Reading a minibinder's interface with an acyltransferase

The target is an acyltransferase from Pseudomonadota, or possibly one domain of it: MREYEALLDGMIPQTQGVIRVFDKALSREYNSPHRYEALRQFLLASRSNRLMIVLHETDPIDRQCPRVIDLARHFSSAVKIRQTLRPARHVYDPFVIFDATHYLHRFHYDHLRAAQGMNDVIGAQQLLDRFAEIWEASAAAVFADKTGL

The starting minibinder is: NRDMVIEFFSIANGGKERRYIIISYDAGARTYRLLIIKSSGKIHRYLASTAQDMQRTIEDLKPKLTDRDFRIFMSLFDQ

In silico complex, binder last:
């Protein structure tokens, strides 16, 4: 896990447009000061930059990743957090897509088998298509303090 | 048991693109790595925590490997 999370942290500063995250639940590493600051700098670099997060389970975010809630509150137009609906609940392989060219892909959320693709437009497009389907089969997450969208 | 293995291969993919393939094991991280670097600038890095998972990854890549290279990579995990 440490090596996978280190790859993810290294890919954020290289991203210039959109980060797309699909997972079962948000990793505690998203609350690390290092990842929080990297995501914050990404969002500050341009108003058009977006962080799109879709998860099977969003309830733990308040307790485990409050810094992500802070990002969503401060960057409410750029940060979207959604929860999957039943048509997408069967998907078990997390992935993160950086722009349309780089990605991280875990083959199952219970295992550490993973792949990184850099400068792989074809591989990234396959994941982008899957992300779009998952995103369509999801709804905006609701948190106790009513973070916008 | 297997320890760190580093191999460096150049593969002609249909005679059009060279590839460099490196397989290693990091004992400190308990992680197998398979790195593929293409002259086009594409990079694929595969991580696995067990030899069995890395073998499965190599089997998934078989259509992109020569028969010789596939056998060499799989033999690194045989005892």
């Amino acid at each position: 896990m440490r090596e996978y999370e280190a790859l993810l942290d290294g890919m954020i500063p290289q991203t210039q447009g959109v980060i797309r995250v699909f997972d079962k639940a948000l990793s505690r590493e998203y609350n690390s000061p290092h990842r929080y600051e990297a995501l914050r700098q990404f969002l500050l670099a341009s108003r058009s930059n977006r962080l799109m997060i879709v998860l099977h389970e969003t309830d733990p975010i308040d307790r485990q990743c409050p810094r992500v809630i802070d990002l969503a509150r401060h960057f409410s137009s750029a940060v979207k957090i959604r929860q999957t609906l039943r048509p997408a609940r069967h998907v078990y392989d997390p992935f993160v897509i950086f722009d349309a060219t780089h990605y991280l892909h875990r083959f199952h959320y219970d295992h550490l088998r993973a792949a990184q693709g850099m400068n792989d437009v074809i591989g990234a497009q396959q994941l982008l298509d899957r992300f779009a389907e998952i995103w369509e089969a999801s709804a905006a997450a609701v948190f106790a303090d009513k973070t916008g969208l | 048991n297997r320890d760190m293995v580093i191999e460096f291969f150049s593969i002609a993919n249909g005679g059009k693109e060279r590839r460099y393939i490196i397989i290693s094991y990091d004992a400190g991280a308990r992680t197998y790595r398979l790195l593929i670097i293409k002259s086009s600038g594409k990079i694929h890095r595969y991580l696995a925590s067990t030899a069995q998972d890395m073998q499965r990854t190599i089997e998934d890549l078989k259509p992109k490997l020569t028969d010789r290279d596939f056998r060499i990579f799989m033999s690194l995990f045989d005892q």

Every structure and binding outcome here is a model's prediction, and none comes from a lab measurement.

Step 1. Is the binder with K42I predicted to bind the target worse than the starting design?

Result: No, better. On the binder's fourth strand, K42 only grazes target M118 and N119, whereas isoleucine rests against target D120. A branched side chain suits a strand, which may help along with the added packing. This variant becomes the template, the best design so far, on which new mutations are made and against which they are judged.

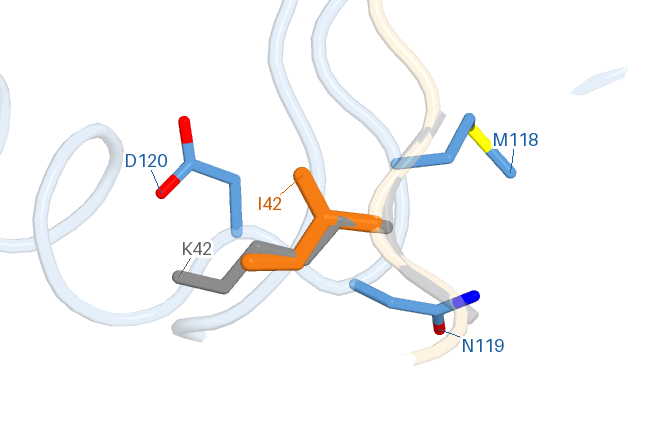
K42I beside target M118, N119 and D120, with the old side chain in gray, the new one in orange and target residues in blue. Throughout, dashed lines are the polar contacts of just the one model drawn; the description keeps to bonds found in a majority of the models.

Step 2. Is predicted binding gained or reduced with D60W?

Result: Greatly reduced. D60, on the binder's first helix, forms a salt bridge with target R113. With tryptophan there, the model cannot place the binder reliably. Losing the charge pair and adding a bulky ring are both plausible causes. The template stays as it is.

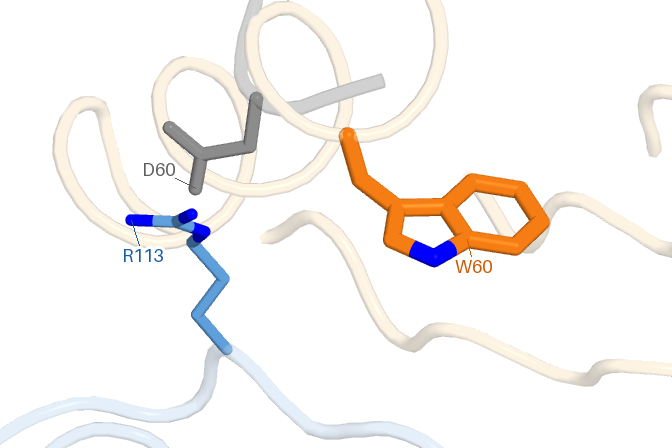
D60W near target R113, with the variant laid onto the template's pose.

Step 3. Better, worse or tie: where does the model put R45W+A48S?

Result: Far worse. Binder R45, on the fourth strand, lies against target L7 and hydrogen bonds to target Q116, in addition to pairing with its backbone. Binder A48 only brushes target L112. The variant has no dependable pose, and although R45 has more contacts to lose, either mutation could contribute.

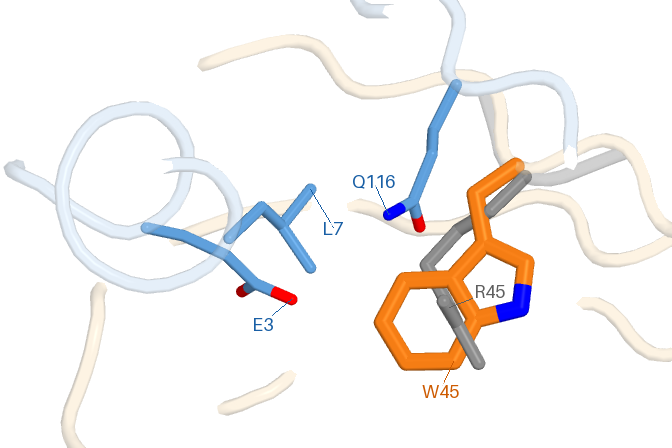
R45W with target E3, L7 and Q116.

Step 4. Should we expect L47V+A48G to bind worse?

Result: Yes, worse. Binder L47, also on the fourth strand, nestles against E3, Y4 and L7 of a target helix and pairs its backbone with target A114. In the variant the binder shifts: V47 pairs with target M118 and touches N119 and D120, while G48 makes no lasting contact. Binder I42, S49 and T57 lose contacts too. The shorter valine, the more flexible glycine or both may let the strand slip out of register.

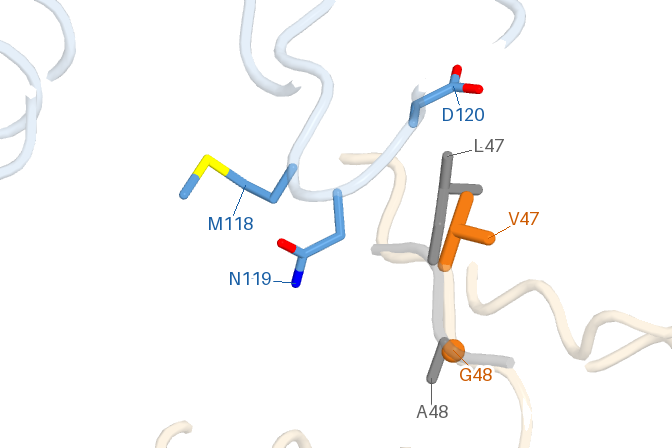
L47V+A48G with target M118, N119 and D120, the old binder laid onto the new pose.

Step 5. Does R45A raise or lower computed binding?

Result: It lowers it. Alanine preserves the backbone pairing with target Q116, but gives up arginine's additional hydrogen bond to that residue and its packing against target L7. This single mutation suggests that the long side chain adds something that strand pairing alone cannot supply.

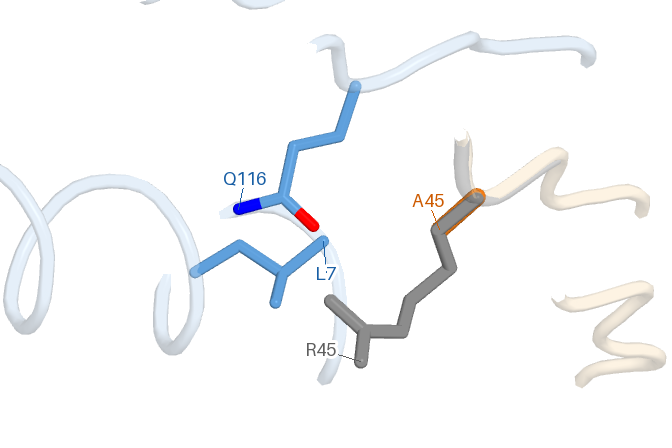
R45A with target L7 and Q116.

Step 6. Is A29H+D60G predicted to be better, worse or tied?

Result: Worse. The binder adopts a different pose. Its loop residue 29, which skims target E3 as alanine, meets target I122 as histidine, and G60 offers no replacement for the salt bridge to target R113. That loss echoes step 2, though the effects of these mutations cannot be separated.

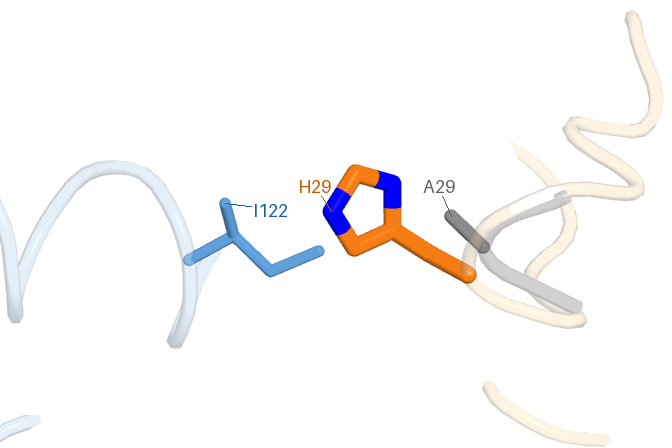
A29H with target I122, the old binder laid onto the new pose.

Step 7. Does the model expect I42T+R56D to bind worse?

Result: No, far better. Threonine keeps the packing against target D120 and adds a hydrogen bond to the backbone of target N119. On the binder's first helix, R56 presses against target R113, another positive residue, while D56 hardly touches it. Elsewhere, binder L47 gains packing with target L112, binder S49 trades packing for backbone pairing with L112, and binder D53 hydrogen bonds to target H111.

Threonine's hydroxyl and a more compatible charge near R113 could both help, so neither gets sole credit. Both mutations enter the template.

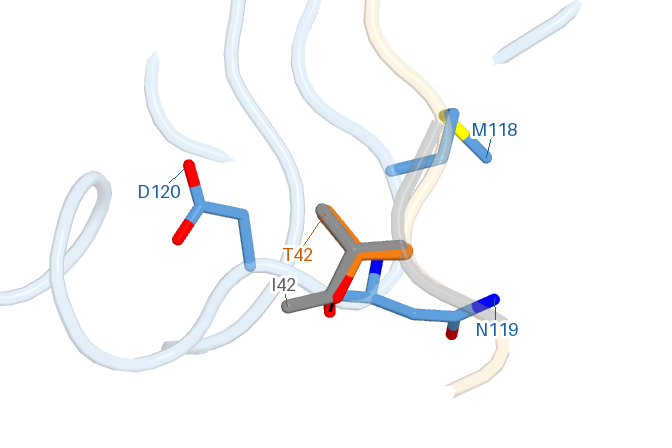
I42T with target M118, N119 and D120.

Step 8. Is modelled binding gained or reduced with D56W?

Result: Sharply reduced. Where aspartate makes only glancing contact with target R113, W56 gains a backbone hydrogen bond. Binder L47 also picks up target Y4, while binder D26 comes close to the similarly charged target E3. These contacts do not readily explain so large a drop. Negative charge near R113 may be useful even without a salt bridge.

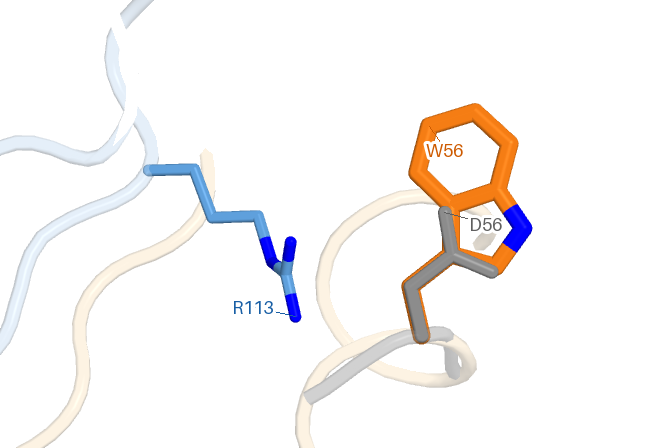
D56W with target R113.

Step 9. Which prediction fits D53V+D60N: better, worse or tie?

Result: Much worse. Both mutations remove an acid from the binder's first helix. V53 still leans on target R113 but cannot keep the hydrogen bond to target H111, and N60 gives up the salt bridge to R113. Binder T57 loses its hydrogen bond to R113 as well. Asparagine is close to aspartate in size, so the broken bridge probably reflects the missing charge.

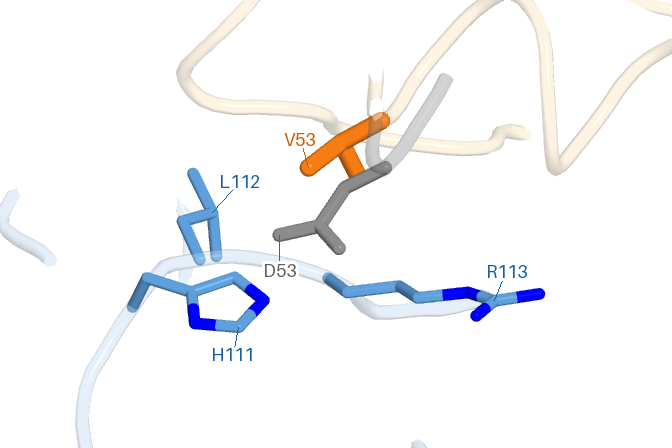
D53V with target H111, L112 and R113.

Step 10. Is D60W, made on the current template, predicted to bind worse?

Result: Yes, far worse. The salt bridge to target R113 disappears, and tryptophan finds no stable partner. The contacts that binder L47, S49 and D53 gain in step 7 go too, although L47 now touches target Y4. The same outcome on two templates suggests that D60 anchors this end of the interface.

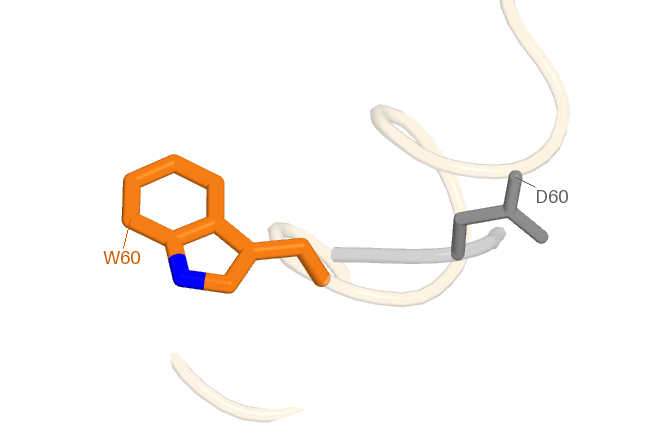
D60W with the old binder laid onto the new pose and no target residue near enough to draw.

Step 11. Does predicted binding rise or fall with H44Y+T57D?

Result: It falls steeply. On the fourth strand, Y44 exchanges histidine's hydrogen bond to target D120 for packing against target Y103 and A115. On the first helix, D57 turns a hydrogen bond with target R113 into a salt bridge. Binder L47 gains packing too, but binder I43 loses its packing with target M118, and binder R45 loses target L7 and its extra bond to Q116. The new contacts seem not to repay the disruption along the strand.

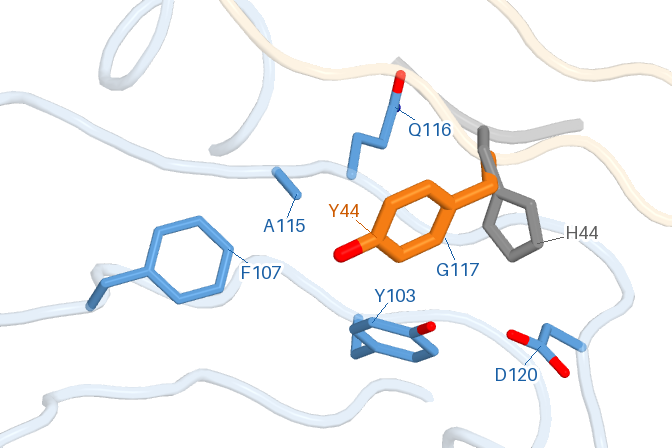
H44Y with target Y103, F107, A115, Q116, G117 and D120.

Step 12. Does R45H+L47Y come out better, worse or tied in the model?

Result: Far worse. In the template, R45 reaches target L7 and Q116, while L47 sits against target E3 and L112 and pairs with A114. No trustworthy pose emerges for the variant. Rigid rings may fit poorly where these more flexible side chains lie, but there are no contacts to confirm that.

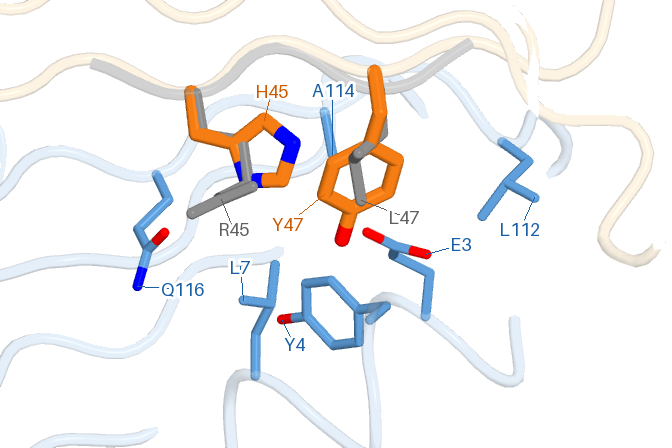
R45H+L47Y with target E3, Y4, L7, L112, A114 and Q116.

Step 13. Is D53L expected to weaken binding?

Result: Yes, by a lot. Aspartate hydrogen bonds to target H111 and rests against R113, whereas leucine only skims the target loop and strand from H111 to R113. Binder L47 also loses its packing with target L112, and binder D26 nears target E3. With D60 intact this time, the result suggests that a small polar side chain at 53 matters in its own right.

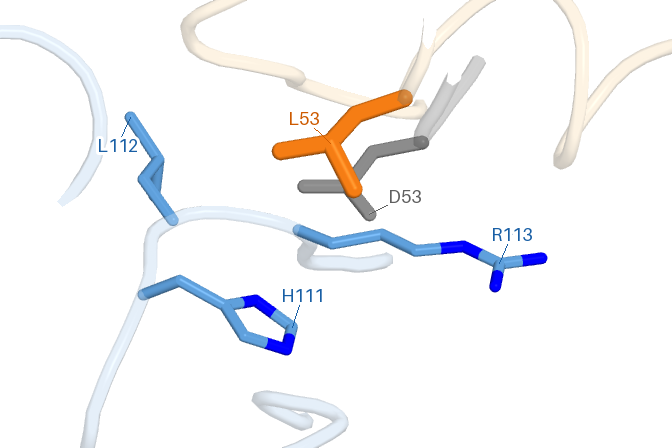
D53L with target H111, L112 and R113.

Step 14. Is computed binding gained or reduced with T42K+R45P?

Result: Heavily reduced. The model settles on no convincing pose. Lysine replaces the threonine that bonds to target N119 and touches D120. Proline removes the side chain that reaches target L7, and it lacks the backbone NH used in strand pairing, so it probably disrupts the link to target Q116 as well.

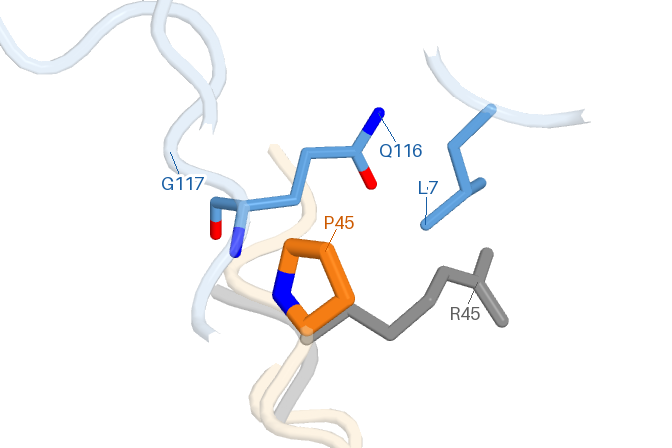
R45P with target L7, Q116 and G117, the variant laid onto the template's pose.

Step 15. Better, worse or tie: what is the prediction for R45K+A48G?

Result: Much worse. Lysine retains the positive charge, the packing with target L7 and the backbone pairing with Q116, but loses the additional hydrogen bond. Binder position 48 has little target contact either way. Nearby, binder L47 moves from target L112 to Y4, and binder S49 and D53 lose bonds to target L112 and H111. Arginine's hydrogen-bonding head may be missed, glycine may loosen the strand, or both.

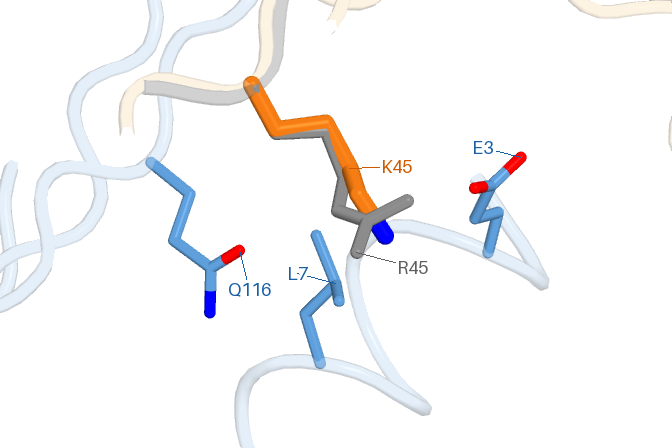
R45K with target E3, L7 and Q116.

Step 16. Is the G41A variant predicted to bind worse?

Result: Yes, far worse. This fourth-strand position keeps its backbone hydrogen bond to target N119. Packing against target L112 passes from binder L47 to S49, and binder D56 gains a backbone bond to target R113. The contacts leave the size of the loss unexplained. Perhaps glycine allows a backbone shape that alanine strains.

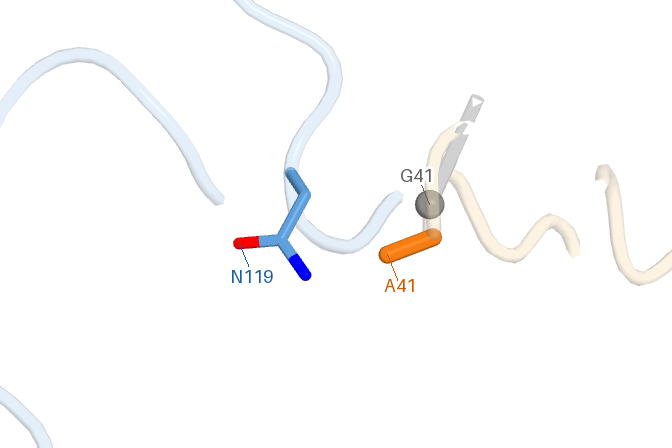
G41A with target N119.

Step 17. Does R30G+S49D strengthen or weaken modelled binding?

Result: It weakens it. Position 30, on the binder's third strand, has no persistent target contact before or after. In the loop, D49 keeps the backbone pairing with target L112 and packs against it, but loses serine's extra hydrogen bond to that backbone. Binder L47 gains target Y4, and binder D26 approaches target E3. The missing hydroxyl is a plausible cause, though glycine could also unsettle the fold.

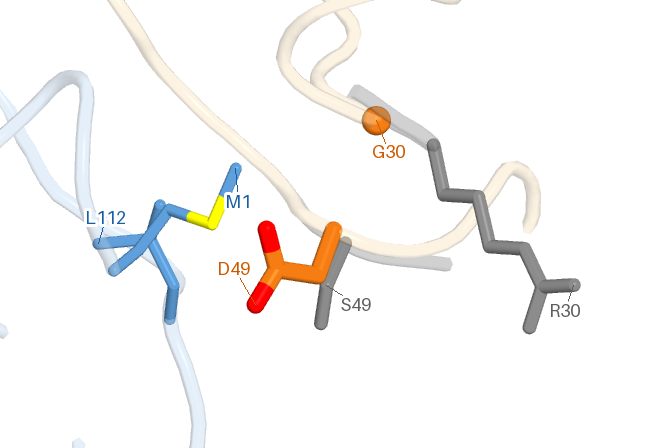
R30G+S49D with target M1 and L112.

Step 18. Does the model rate T31L+D69E better, worse or tied?

Result: Better. On the third strand, T31 makes only light contact with target E3 and L112, while the longer leucine packs against E3. Position 69, on the second helix, has no regular target contact as either acid. The added packing is the visible explanation, but neither mutation is tested alone. Both are carried forward.

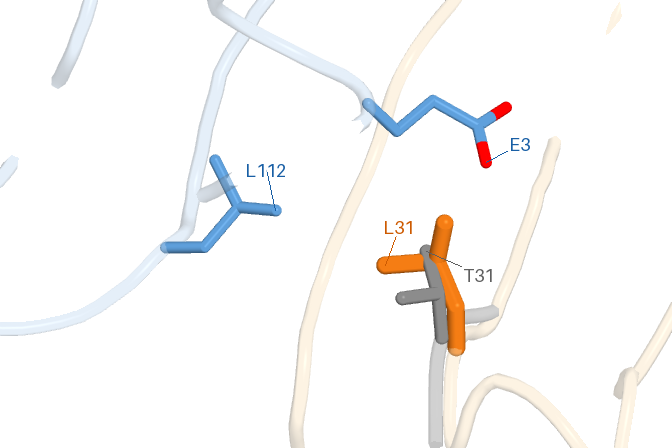
T31L with target E3 and L112.

The best design of the series carries T31L+K42T+R56D+D69E relative to the start. It is predicted to bind far better, and its interface is confidently modelled.

Its sequence is: NRDMVIEFFSIANGGKERRYIIISYDAGARLYRLLIIKSSGTIHRYLASTAQDMQDTIEDLKPKLTDREFRIFMSLFDQ

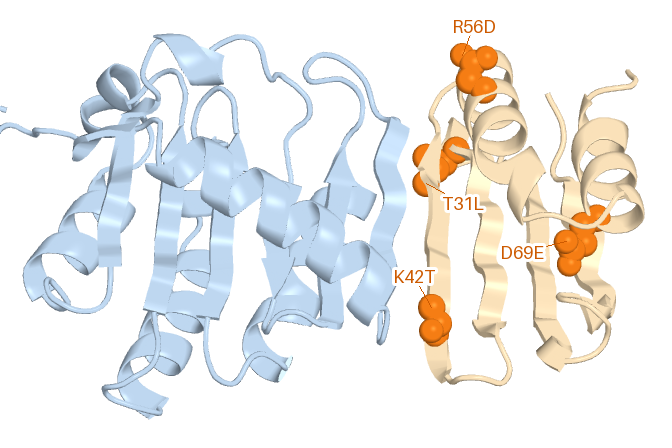
The final complex, with the target in pale blue, the binder in pale orange and side chains that differ from the start as orange spheres.

So what does this target want? The predictions favor a binder strand that pairs with the target's own, with binder I43, R45, L47 and the loop residue S49 bonding backbone to backbone with target M118, Q116, A114 and L112. Along it they prefer glycine at 41, threonine at 42 to bond with target N119, and arginine at 45 to reach target L7 and Q116. The best design also keeps H44 for target D120, Y46 against target A115, leucine at 47 and a small hydroxyl at 49, though none of these is tested on its own. Binder L31 and R33 meet target E3 through packing and a salt bridge, respectively.

The predictions also favor an acidic, polar helix face around target H111 and R113: D53 for a hydrogen bond to the histidine, T57 and D60 to hold the arginine, and D56 close by. They disfavor hydrophobic replacements for those acids, even a methyl group at 41, and every tested replacement of R45. Variants with new rings, proline or extra glycine in the pairing strand also fare worse, although each carries a second mutation. A new contact appears to help most when the existing network survives around it.